A tryptophan just short of the C terminus marks one edge of a largely hydrophobic patch on the bacterial phenol hydroxylase P2 protein. That patch was the target site for a nanobody (VHH).

Target sequence: MADVSKVFLALQAVEESKAVVAAIEKDNPATVIEYDAAMVKITTPGRLTIHAQTVSDLIGREWDTQELQIILITLSGNVDEDYDHFTLFWD

Starting nanobody: QVQLQESGGGLVQAGGSLRLSCKASGITVSDYFMTWYRQAPGKERELVALINIGGVTWTVDSVKGRFTISRDNVQNTVYLEMNNLKPEDTAVYYCNAIDEDTFEEYWGQGTQVTVSS

Here is the predicted structure of the unmutated complex.
């Protein structure tokens, strides 16, 4: 998908990704989630932001965006990242 | 039908450099999400770097500033330029391709990188 009006994130379909997916849905209401056998495909118009605080609240411990590396498969868009947020966007 | 062939691995001293190549056939690398992974002995395979269809790159924190992923669409090849190598970078490095539309995933056979102290 080379559509620059949307950003894309693929995560491993594992237990560790469930809270991250839930946080994405909560904080990005236009998100479309599609499950495949081994991955979760996440497509969002405009931009997608993962807020570390939302994930932390869901799992009951401190989670920072460096932990995304454990479950990340691939992405599209430019990346703006810090310890408390991970944002995909196009200009 | 799809084949990914890694090359460029080897033995290098700490602080050295290597450039890995992933030559693709049966796919066009610019139409796929291309990723490098590595697996050290006794450890799980881990993501290292990716390049998306728009040409934007991303690397994990442990190699940020040292490793660079790039793509040559004429040669249909993805590269991983590795600088300032550390013993911790010792692993088998795998090239991965994912179809954006179908999410079919393809892996290379891997190339060994060994960094001596």
């Amino acid at each position: 998908m080379a559509d620059v009006s949307k950003v894309f994130l693929a995560l491993q379909a594992v237990e560790e990704s469930k809270a991250v997916v839930a946080a994405i849905e909560k904080d990005n209401p236009a998100t479309v989630i599609e499950y495949d056998a081994a991955m979760v495909k996440i497509t969002t118009p405009g931009r997608l932001t993962i807020h570390a605080q939302t994930v932390s609240d869901l799992i009951g411990r401190e989670w920072d965006t460096q932990e995304l590396q454990i479950i990340l498969i691939t992405l599209s868009g430019n990346v703006d990242e810090d310890y408390d947020h991970f944002t995909l966007f196009w200009d | 039908q799809v084949q990914l062939q890694e090359s460029g691995g080897g033995l290098v001293q700490a602080g050295g450099s290597l450039r890995l190549s992933c030559k693709a056939s049966g796919i066009t690398v610019s139409d796929y999400f291309m990723t490098w992974y590595r697996q050290a002995p006794g450890k799980e395979r881990e993501l290292v770097a990716l390049i998306n269809i728009g040409g934007v790159t991303w690397t994990v924190d442990s190699v940020k500033g040292r490793f660079t992923i790039s793509r040559d669409n004429v040669q249909n090849t993805v590269y991983l330029e590795m600088n300032n190598l550390k013993p911790e970078d010792t692993a088998v490095y795998y090239c991965n391709a994912i179809d954006e539309d179908t999410f079919e995933e393809y892996w290379g056979q891997g190339t060994q990188v060994t960094v001596s102290s």

All structures and effects reported here were computed by a predictive model rather than measured. Numbering runs sequentially along each chain and follows no antibody scheme. Substitutions were always in the nanobody, and each mutant was built from and compared with the working design, the best so far.

## Mutant 1: CDR3 acids

Glu100Phe/Asp101Ile made two acidic residues hydrophobic. Neither had touched the target consistently. As a result, much predicted affinity was lost. No reliable binding mode emerged, and the original contacts do not explain why.

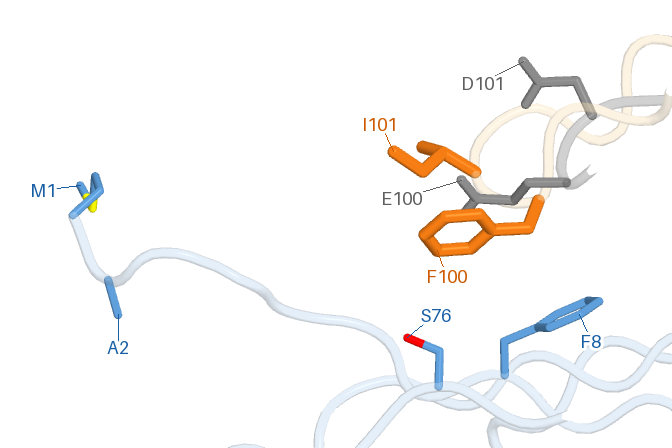
Glu100Phe/Asp101Ile with target Met1, Ala2, Phe8 and Ser76, showing old side chains in gray, new ones in orange and target residues in blue. Dashes in these pictures mark polar contacts in a single prediction; the text counts only contacts that most of the models share.

## Mutant 2: Along CDR2

Asn52Glu/Val56Ile/Trp58Tyr altered much of CDR2. Asn52 had rested on target Ser76, and Val56 on Gly77, Asn78 and Trp90. Trp58 had covered target Gln69, Leu72, Val79, Glu81 and Phe86, hydrogen-bonding to Glu81.

The prediction was a large regression, with the nanobody's placement uncertain. A smaller ring at 58 may have covered this broad surface poorly, though no substitution was isolated.

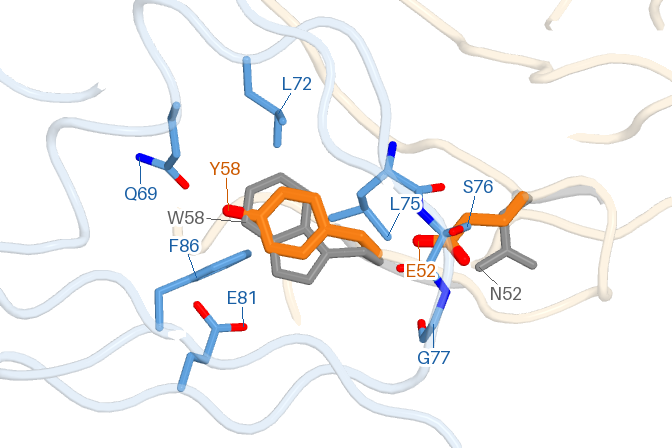
Trp58Tyr and Asn52Glu laid onto the earlier pose, with target Leu72, Ser76, Glu81 and Phe86.

## Mutant 3: Conservative CDR3 changes

Ile98Val/Asp101Glu shortened a residue that grazed target Ile73 and lengthened one with no stable contact. The model suggested that the pair hindered recognition. It could not place the mutant reliably, and such sparse contacts offer little explanation.

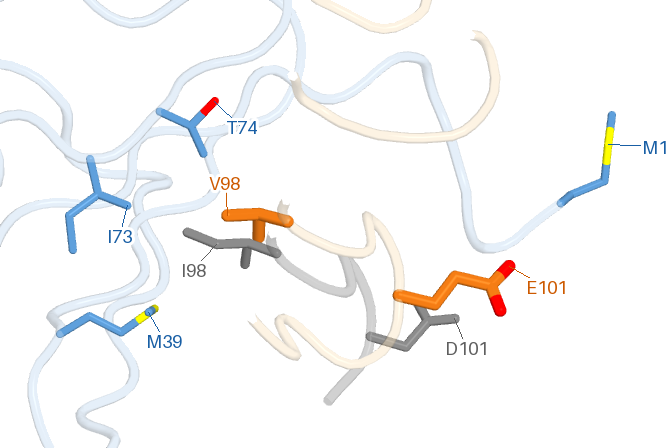
Ile98Val/Asp101Glu with target Met39, Ile73 and Thr74.

## Mutant 4: Positions 52 and 58

Asn52Val/Trp58Phe replaced the amide beside target Ser76 and the indole spanning Leu72, Val79 and Phe86. Predicted affinity fell, and the binding mode was unresolved. Neither new side chain can form hydrogen bonds, so losing the bond to target Glu81 may have contributed.

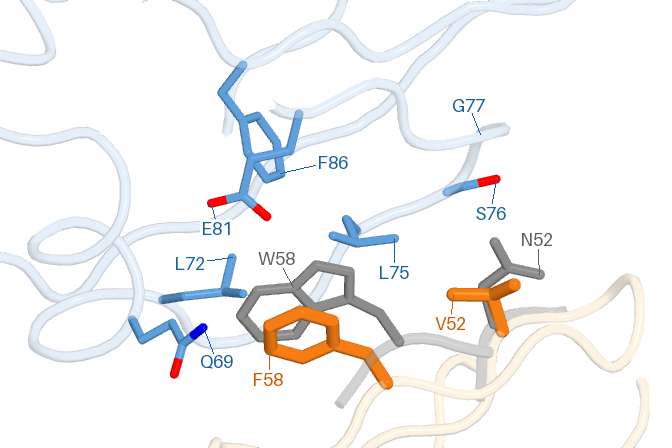
Asn52Val/Trp58Phe with target Leu72, Ser76, Glu81 and Phe86.

## Mutant 5: Position 50

Leu50Tyr put an aromatic ring where leucine had met target Leu75. This was a large computed step backward, with no dependable pose. Tyrosine was perhaps too bulky and rigid for this aliphatic contact.

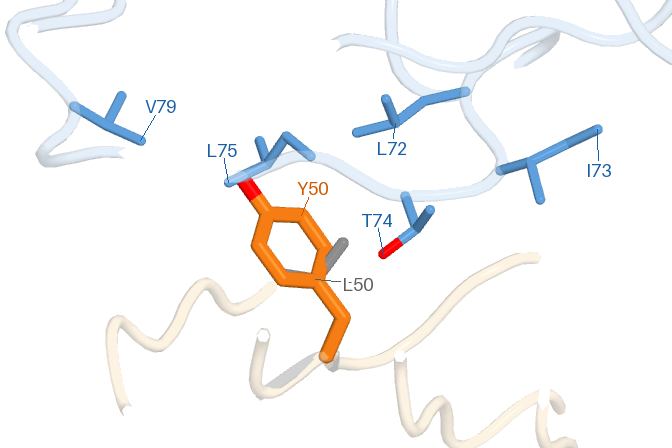
Leu50Tyr laid onto the earlier pose, with target Leu72, Leu75 and Val79.

## Mutant 6: Position 33

Phe33Trp enlarged the CDR1 ring lying against target Phe8 and Thr74. The model suggested greatly enhanced recognition, and this became the working design.

The indole kept both partners and also reached target Ala10, Met39 and Ile73, probably burying more hydrophobic surface. Nearby, binder Leu50 gained target Leu72, while binder Asn52 traded its Ser76 contact for a hydrogen bond to the Leu75 backbone. Binder Asp61 lost its backbone bond to target Gln69.

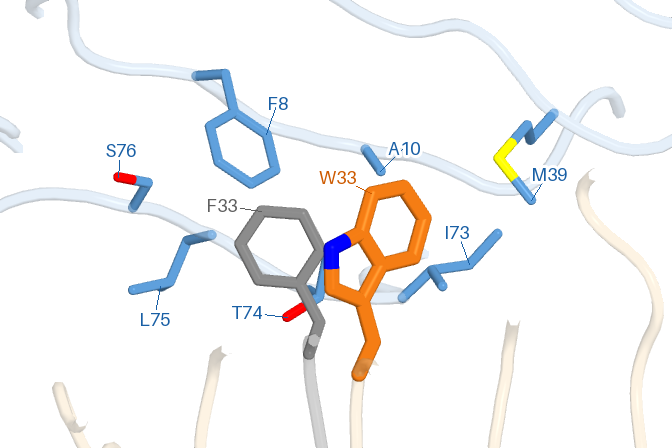
Phe33Trp with target Phe8, Ala10, Met39, Ile73 and Thr74.

## Mutant 7: Three hydrophobic contacts

Leu50Gly/Val56Ile/Phe103Gln changed residues that touched, respectively, target Leu72 and Leu75, Gly77 and Trp90, and Asp36 and Met39. Predicted affinity dropped sharply, and no convincing complex formed. Deleting the leucine side chain and making 103 polar could each have removed useful nonpolar packing.

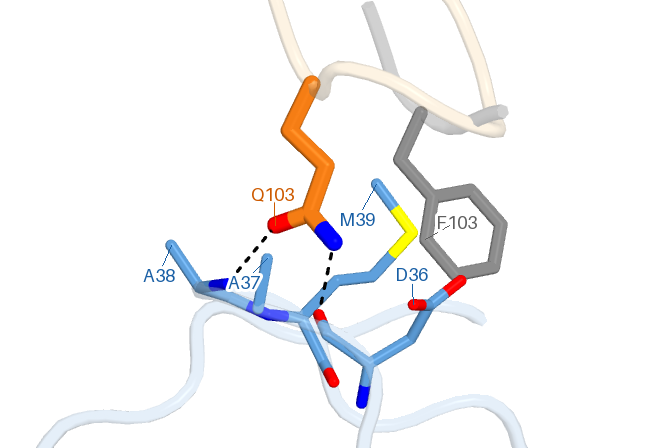
Phe103Gln with target Asp36, Ala37, Ala38 and Met39.

## Mutant 8: Position 52

Asn52Tyr replaced the amide bonded to the backbone of target Leu75. The mutant was computed to be far worse, and its position was uncertain. A large ring probably could not reproduce that close polar contact.

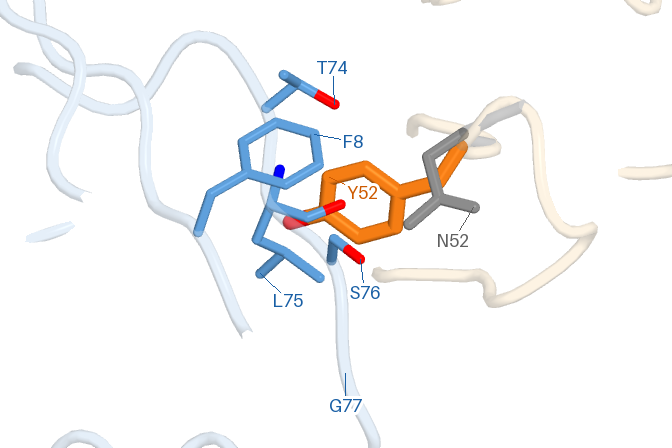
Asn52Tyr laid onto the earlier pose, with target Leu75, Ser76 and Gly77.

## Mutant 9: Positions 52 and 105

Asn52Gln/Glu105Gln lengthened the same amide and neutralized a CDR3 residue without a regular partner. The model indicated better recognition, so both substitutions joined the working design.

Gln52 lay along target Leu75 and Ser76 and hydrogen-bonded to the Gly77 backbone, while Gln105 brushed Met39 and Ile73. Binder Trp33 left target Ala10, Met39 and Ile73 but formed hydrogen bonds to Ser76 and the Leu75 backbone. Binder Tyr37 bonded to the target's Leu72 backbone. This polar network may explain the gain, although neither substitution was tested alone.

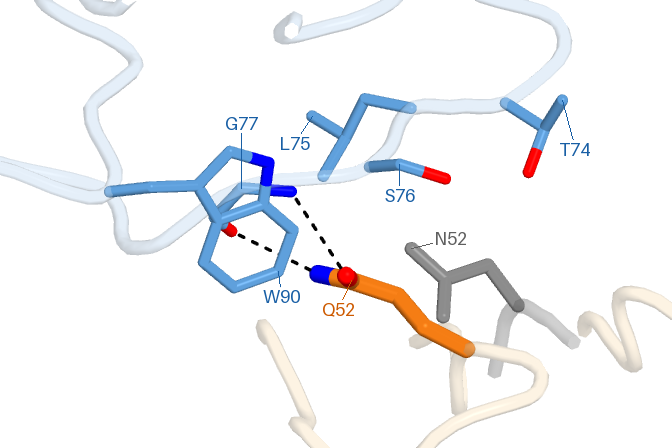
Asn52Gln with target Leu75, Ser76, Gly77 and Trp90.

## Mutant 10: Position 103

Phe103Ile removed the ring that sat against target Phe8, Met39 and Lys41. Much of the expected affinity was lost.

Isoleucine retained Met39 and Lys41 but not Phe8, and hydrogen bonds from binder Glu46 and Leu47 to target Gln69 disappeared. Hydrophobicity alone seemed insufficient, so the flat ring's shape probably mattered.

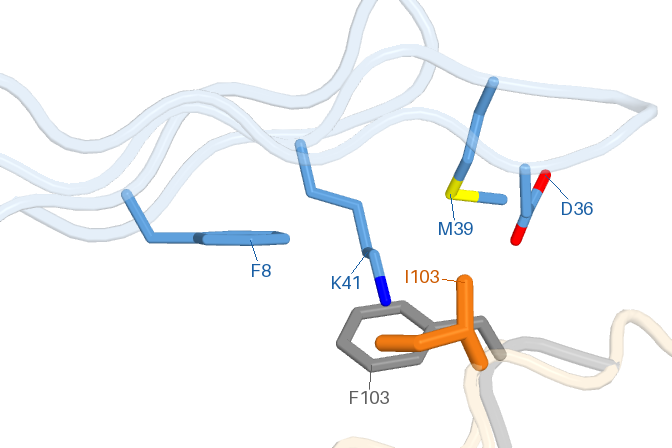
Phe103Ile with target Phe8, Met39 and Lys41.

## Mutant 11: One change per CDR

Trp33Tyr/Val56Pro/Phe103Leu replaced the indole bonded to target Leu75 and Ser76, the valine skimming Gly77, Asn78 and Trp90, and the ring on Phe8, Met39 and Lys41. The predicted result fell far below the working design.

Tyr33 touched target Phe8 and Ser76 but lost Thr74 and the hydrogen bonds. Pro56 only grazed Asn78, while Leu103 kept the ring's partners. Bonds to target Leu72 and Gln69 also vanished. Losing the indole is one plausible cause among several.

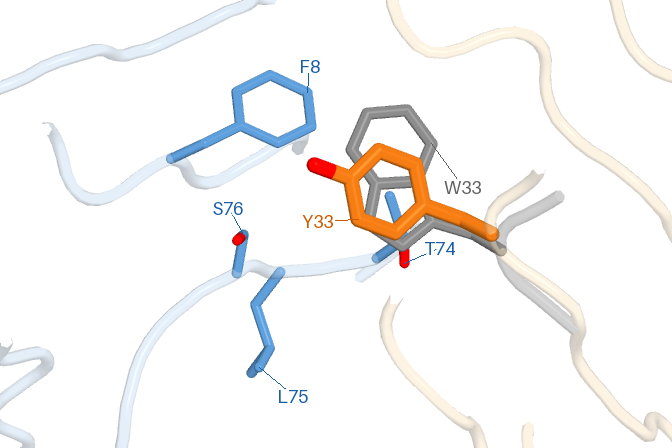
Trp33Tyr with target Phe8, Thr74, Leu75 and Ser76.

## Mutant 12: Positions 52, 56 and 59

Gln52Asp/Val56Ile/Thr59Ile changed the glutamine bonded to target Gly77 and residues lightly touching target Trp90 and Glu81, respectively. The model suggested severely hindered recognition and settled on no clear pose. Aspartate is shorter and lacks a side-chain hydrogen-bond donor, which may have broken the backbone link.

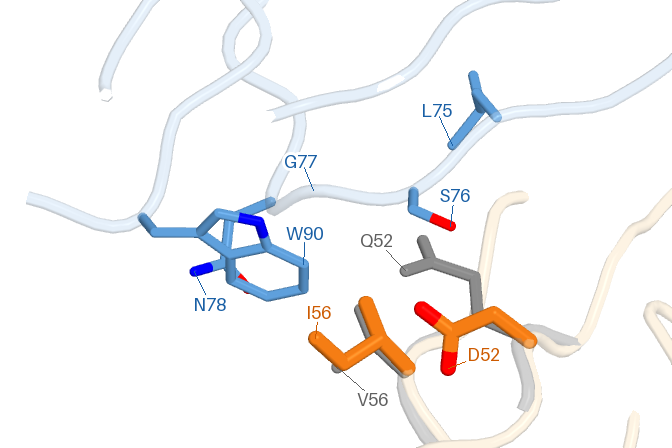
Gln52Asp and Val56Ile laid onto the earlier pose, with target Ser76, Gly77 and Trp90.

## Mutant 13: Positions 33, 52 and 103

Trp33Phe/Gln52Lys/Phe103Ile replaced both residues bonded to the target's Leu75–Gly77 stretch, plus the ring beside target Met39. Computed affinity declined steeply, leaving no trustworthy pose. Phe103Ile had been costly alone, and phenylalanine at 33 could not supply the indole's hydrogen bonds, so lysine's share is unknown.

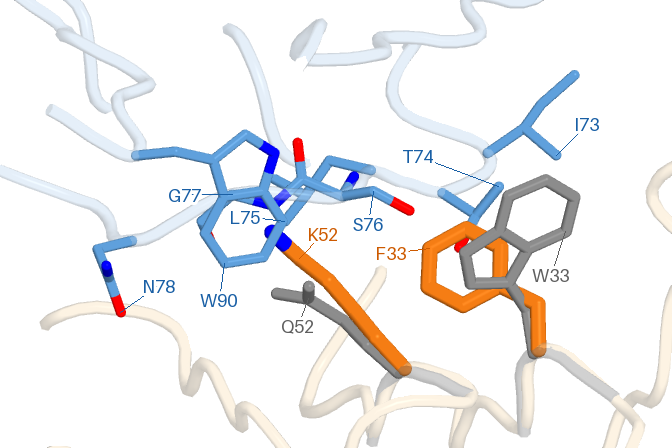
Trp33Phe and Gln52Lys laid onto the earlier pose, with target Thr74, Leu75, Ser76 and Gly77.

## Mutant 14: Two aromatics

Trp58Lys/Phe103Tyr exchanged the indole on target Leu72, Val79, Glu81 and Phe86 for a positive charge, and added a hydroxyl to the ring on Phe8, Met39 and Lys41. A large regression was predicted, with the geometry unresolved. Lysine might pair with Glu81 but would probably leave the hydrophobic neighbors poorly covered. Tyrosine's own effect was not separable.

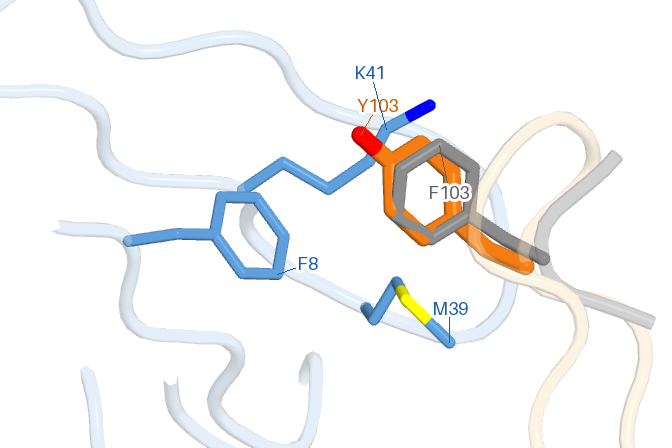
Phe103Tyr laid onto the earlier pose, with target Phe8, Met39 and Lys41.

## Mutant 15: The periphery

Gly54Gln/Val56Ile/Asp101Tyr changed two residues without lasting contacts and the valine that skimmed target Gly77, Asn78 and Trp90. The model suggested enhanced recognition, and all three were carried forward.

Gln54 and Ile56 both settled against target Trp90, while Tyr101 found no stable partner. Better coverage of that indole may have outweighed lost hydrogen bonds to target Gln69, Leu72 and Ile73, and binder Asp61's approach to the like-charged target Glu81. Val56Ile had also appeared in poorer mutants, and its individual effect remained unknown.

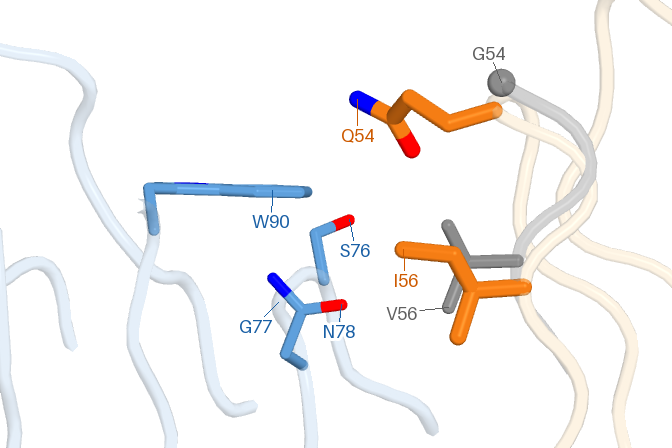
Gly54Gln and Val56Ile with target Gly77, Asn78 and Trp90.

## Mutant 16: Position 98

Ile98Leu swapped isomers at a residue resting on target Thr74. Predicted affinity was essentially neither gained nor lost, and Ile98 stayed. Leucine kept the contact, suggesting that either shape fitted. Binder Asp61 moved away from target Glu81 without evident benefit.

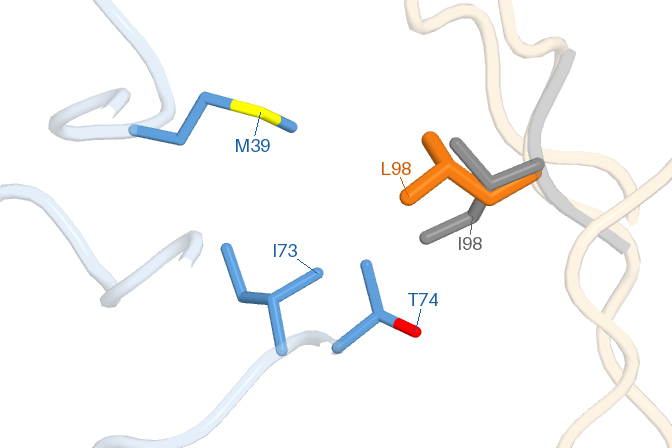
Ile98Leu with target Met39, Ile73 and Thr74.

## Mutant 17: Positions 35 and 58

Thr35Pro/Trp58Glu replaced a threonine just reaching target Ile73 and the indole bonded to Glu81. The computed outcome was far worse than the working design.

The nanobody adopted a different pose, with Pro35 grazing target Thr74 and Glu58 near target Ala38 and Met39. Glutamate probably suited neither the original hydrophobic patch nor its acidic Glu81, and proline may have distorted the binder's strand.

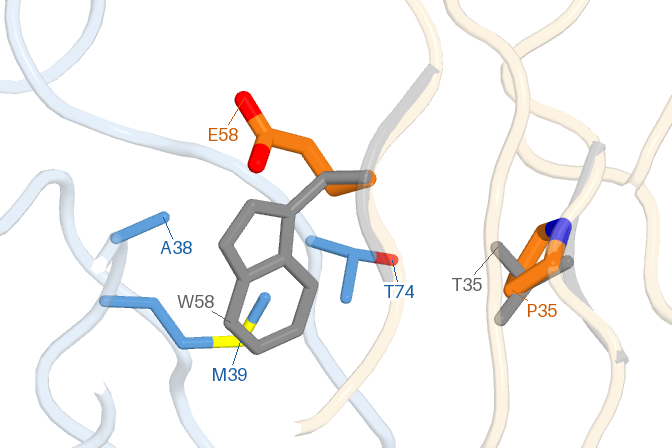
Thr35Pro/Trp58Glu with the old binder laid onto the new pose, beside target Ala38, Met39 and Thr74.

## What the target favored

Mutant 15 was the best design, carrying Phe33Trp/Asn52Gln/Gly54Gln/Val56Ile/Asp101Tyr/Glu105Gln. It was predicted to bind far better than the start, with a confidently modelled interface.

Final nanobody: QVQLQESGGGLVQAGGSLRLSCKASGITVSDYWMTWYRQAPGKERELVALIQIQGITWTVDSVKGRFTISRDNVQNTVYLEMNNLKPEDTAVYYCNAIDEYTFEQYWGQGTQVTVSS

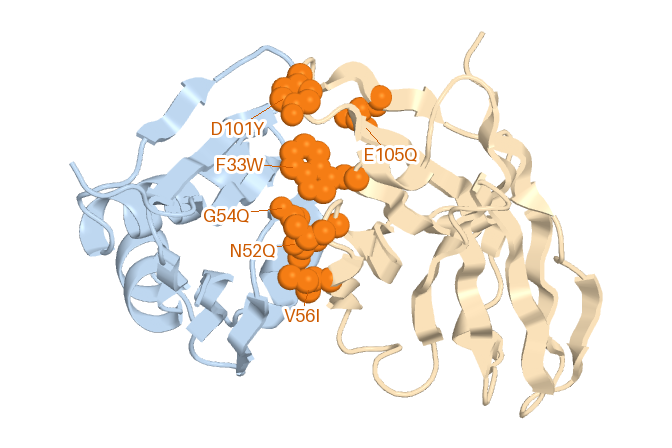
The final complex, with the target pale blue, the binder pale orange and side chains that differ from the start as orange spheres.

The predictions favored three aromatic anchors in the binder: Trp33 on target Phe8 and Thr74, Phe103 on Phe8, Met39 and Lys41, and Trp58 on Leu72, Val79, Glu81 and Phe86. Both tryptophans combined packing with hydrogen bonding. Every mutant lacking Trp58 fared worse, though each carried other changes.

Around these anchors, the model favored leucine at binder position 50 against target Leu75, glutamine at 52 reaching the Gly77 backbone, and Gln54 with Ile56 against Trp90. Either isoleucine or leucine served at 98. The binder's framework also took part, with Leu47 on target Leu72, Val60 on Gln69, and Lys64 in a salt bridge with Glu81.

The predictions argued most directly against tyrosine at binder position 50 or 52 and isoleucine at 103. Less directly, they disfavored charges at 52 or 58 and smaller rings in place of either tryptophan.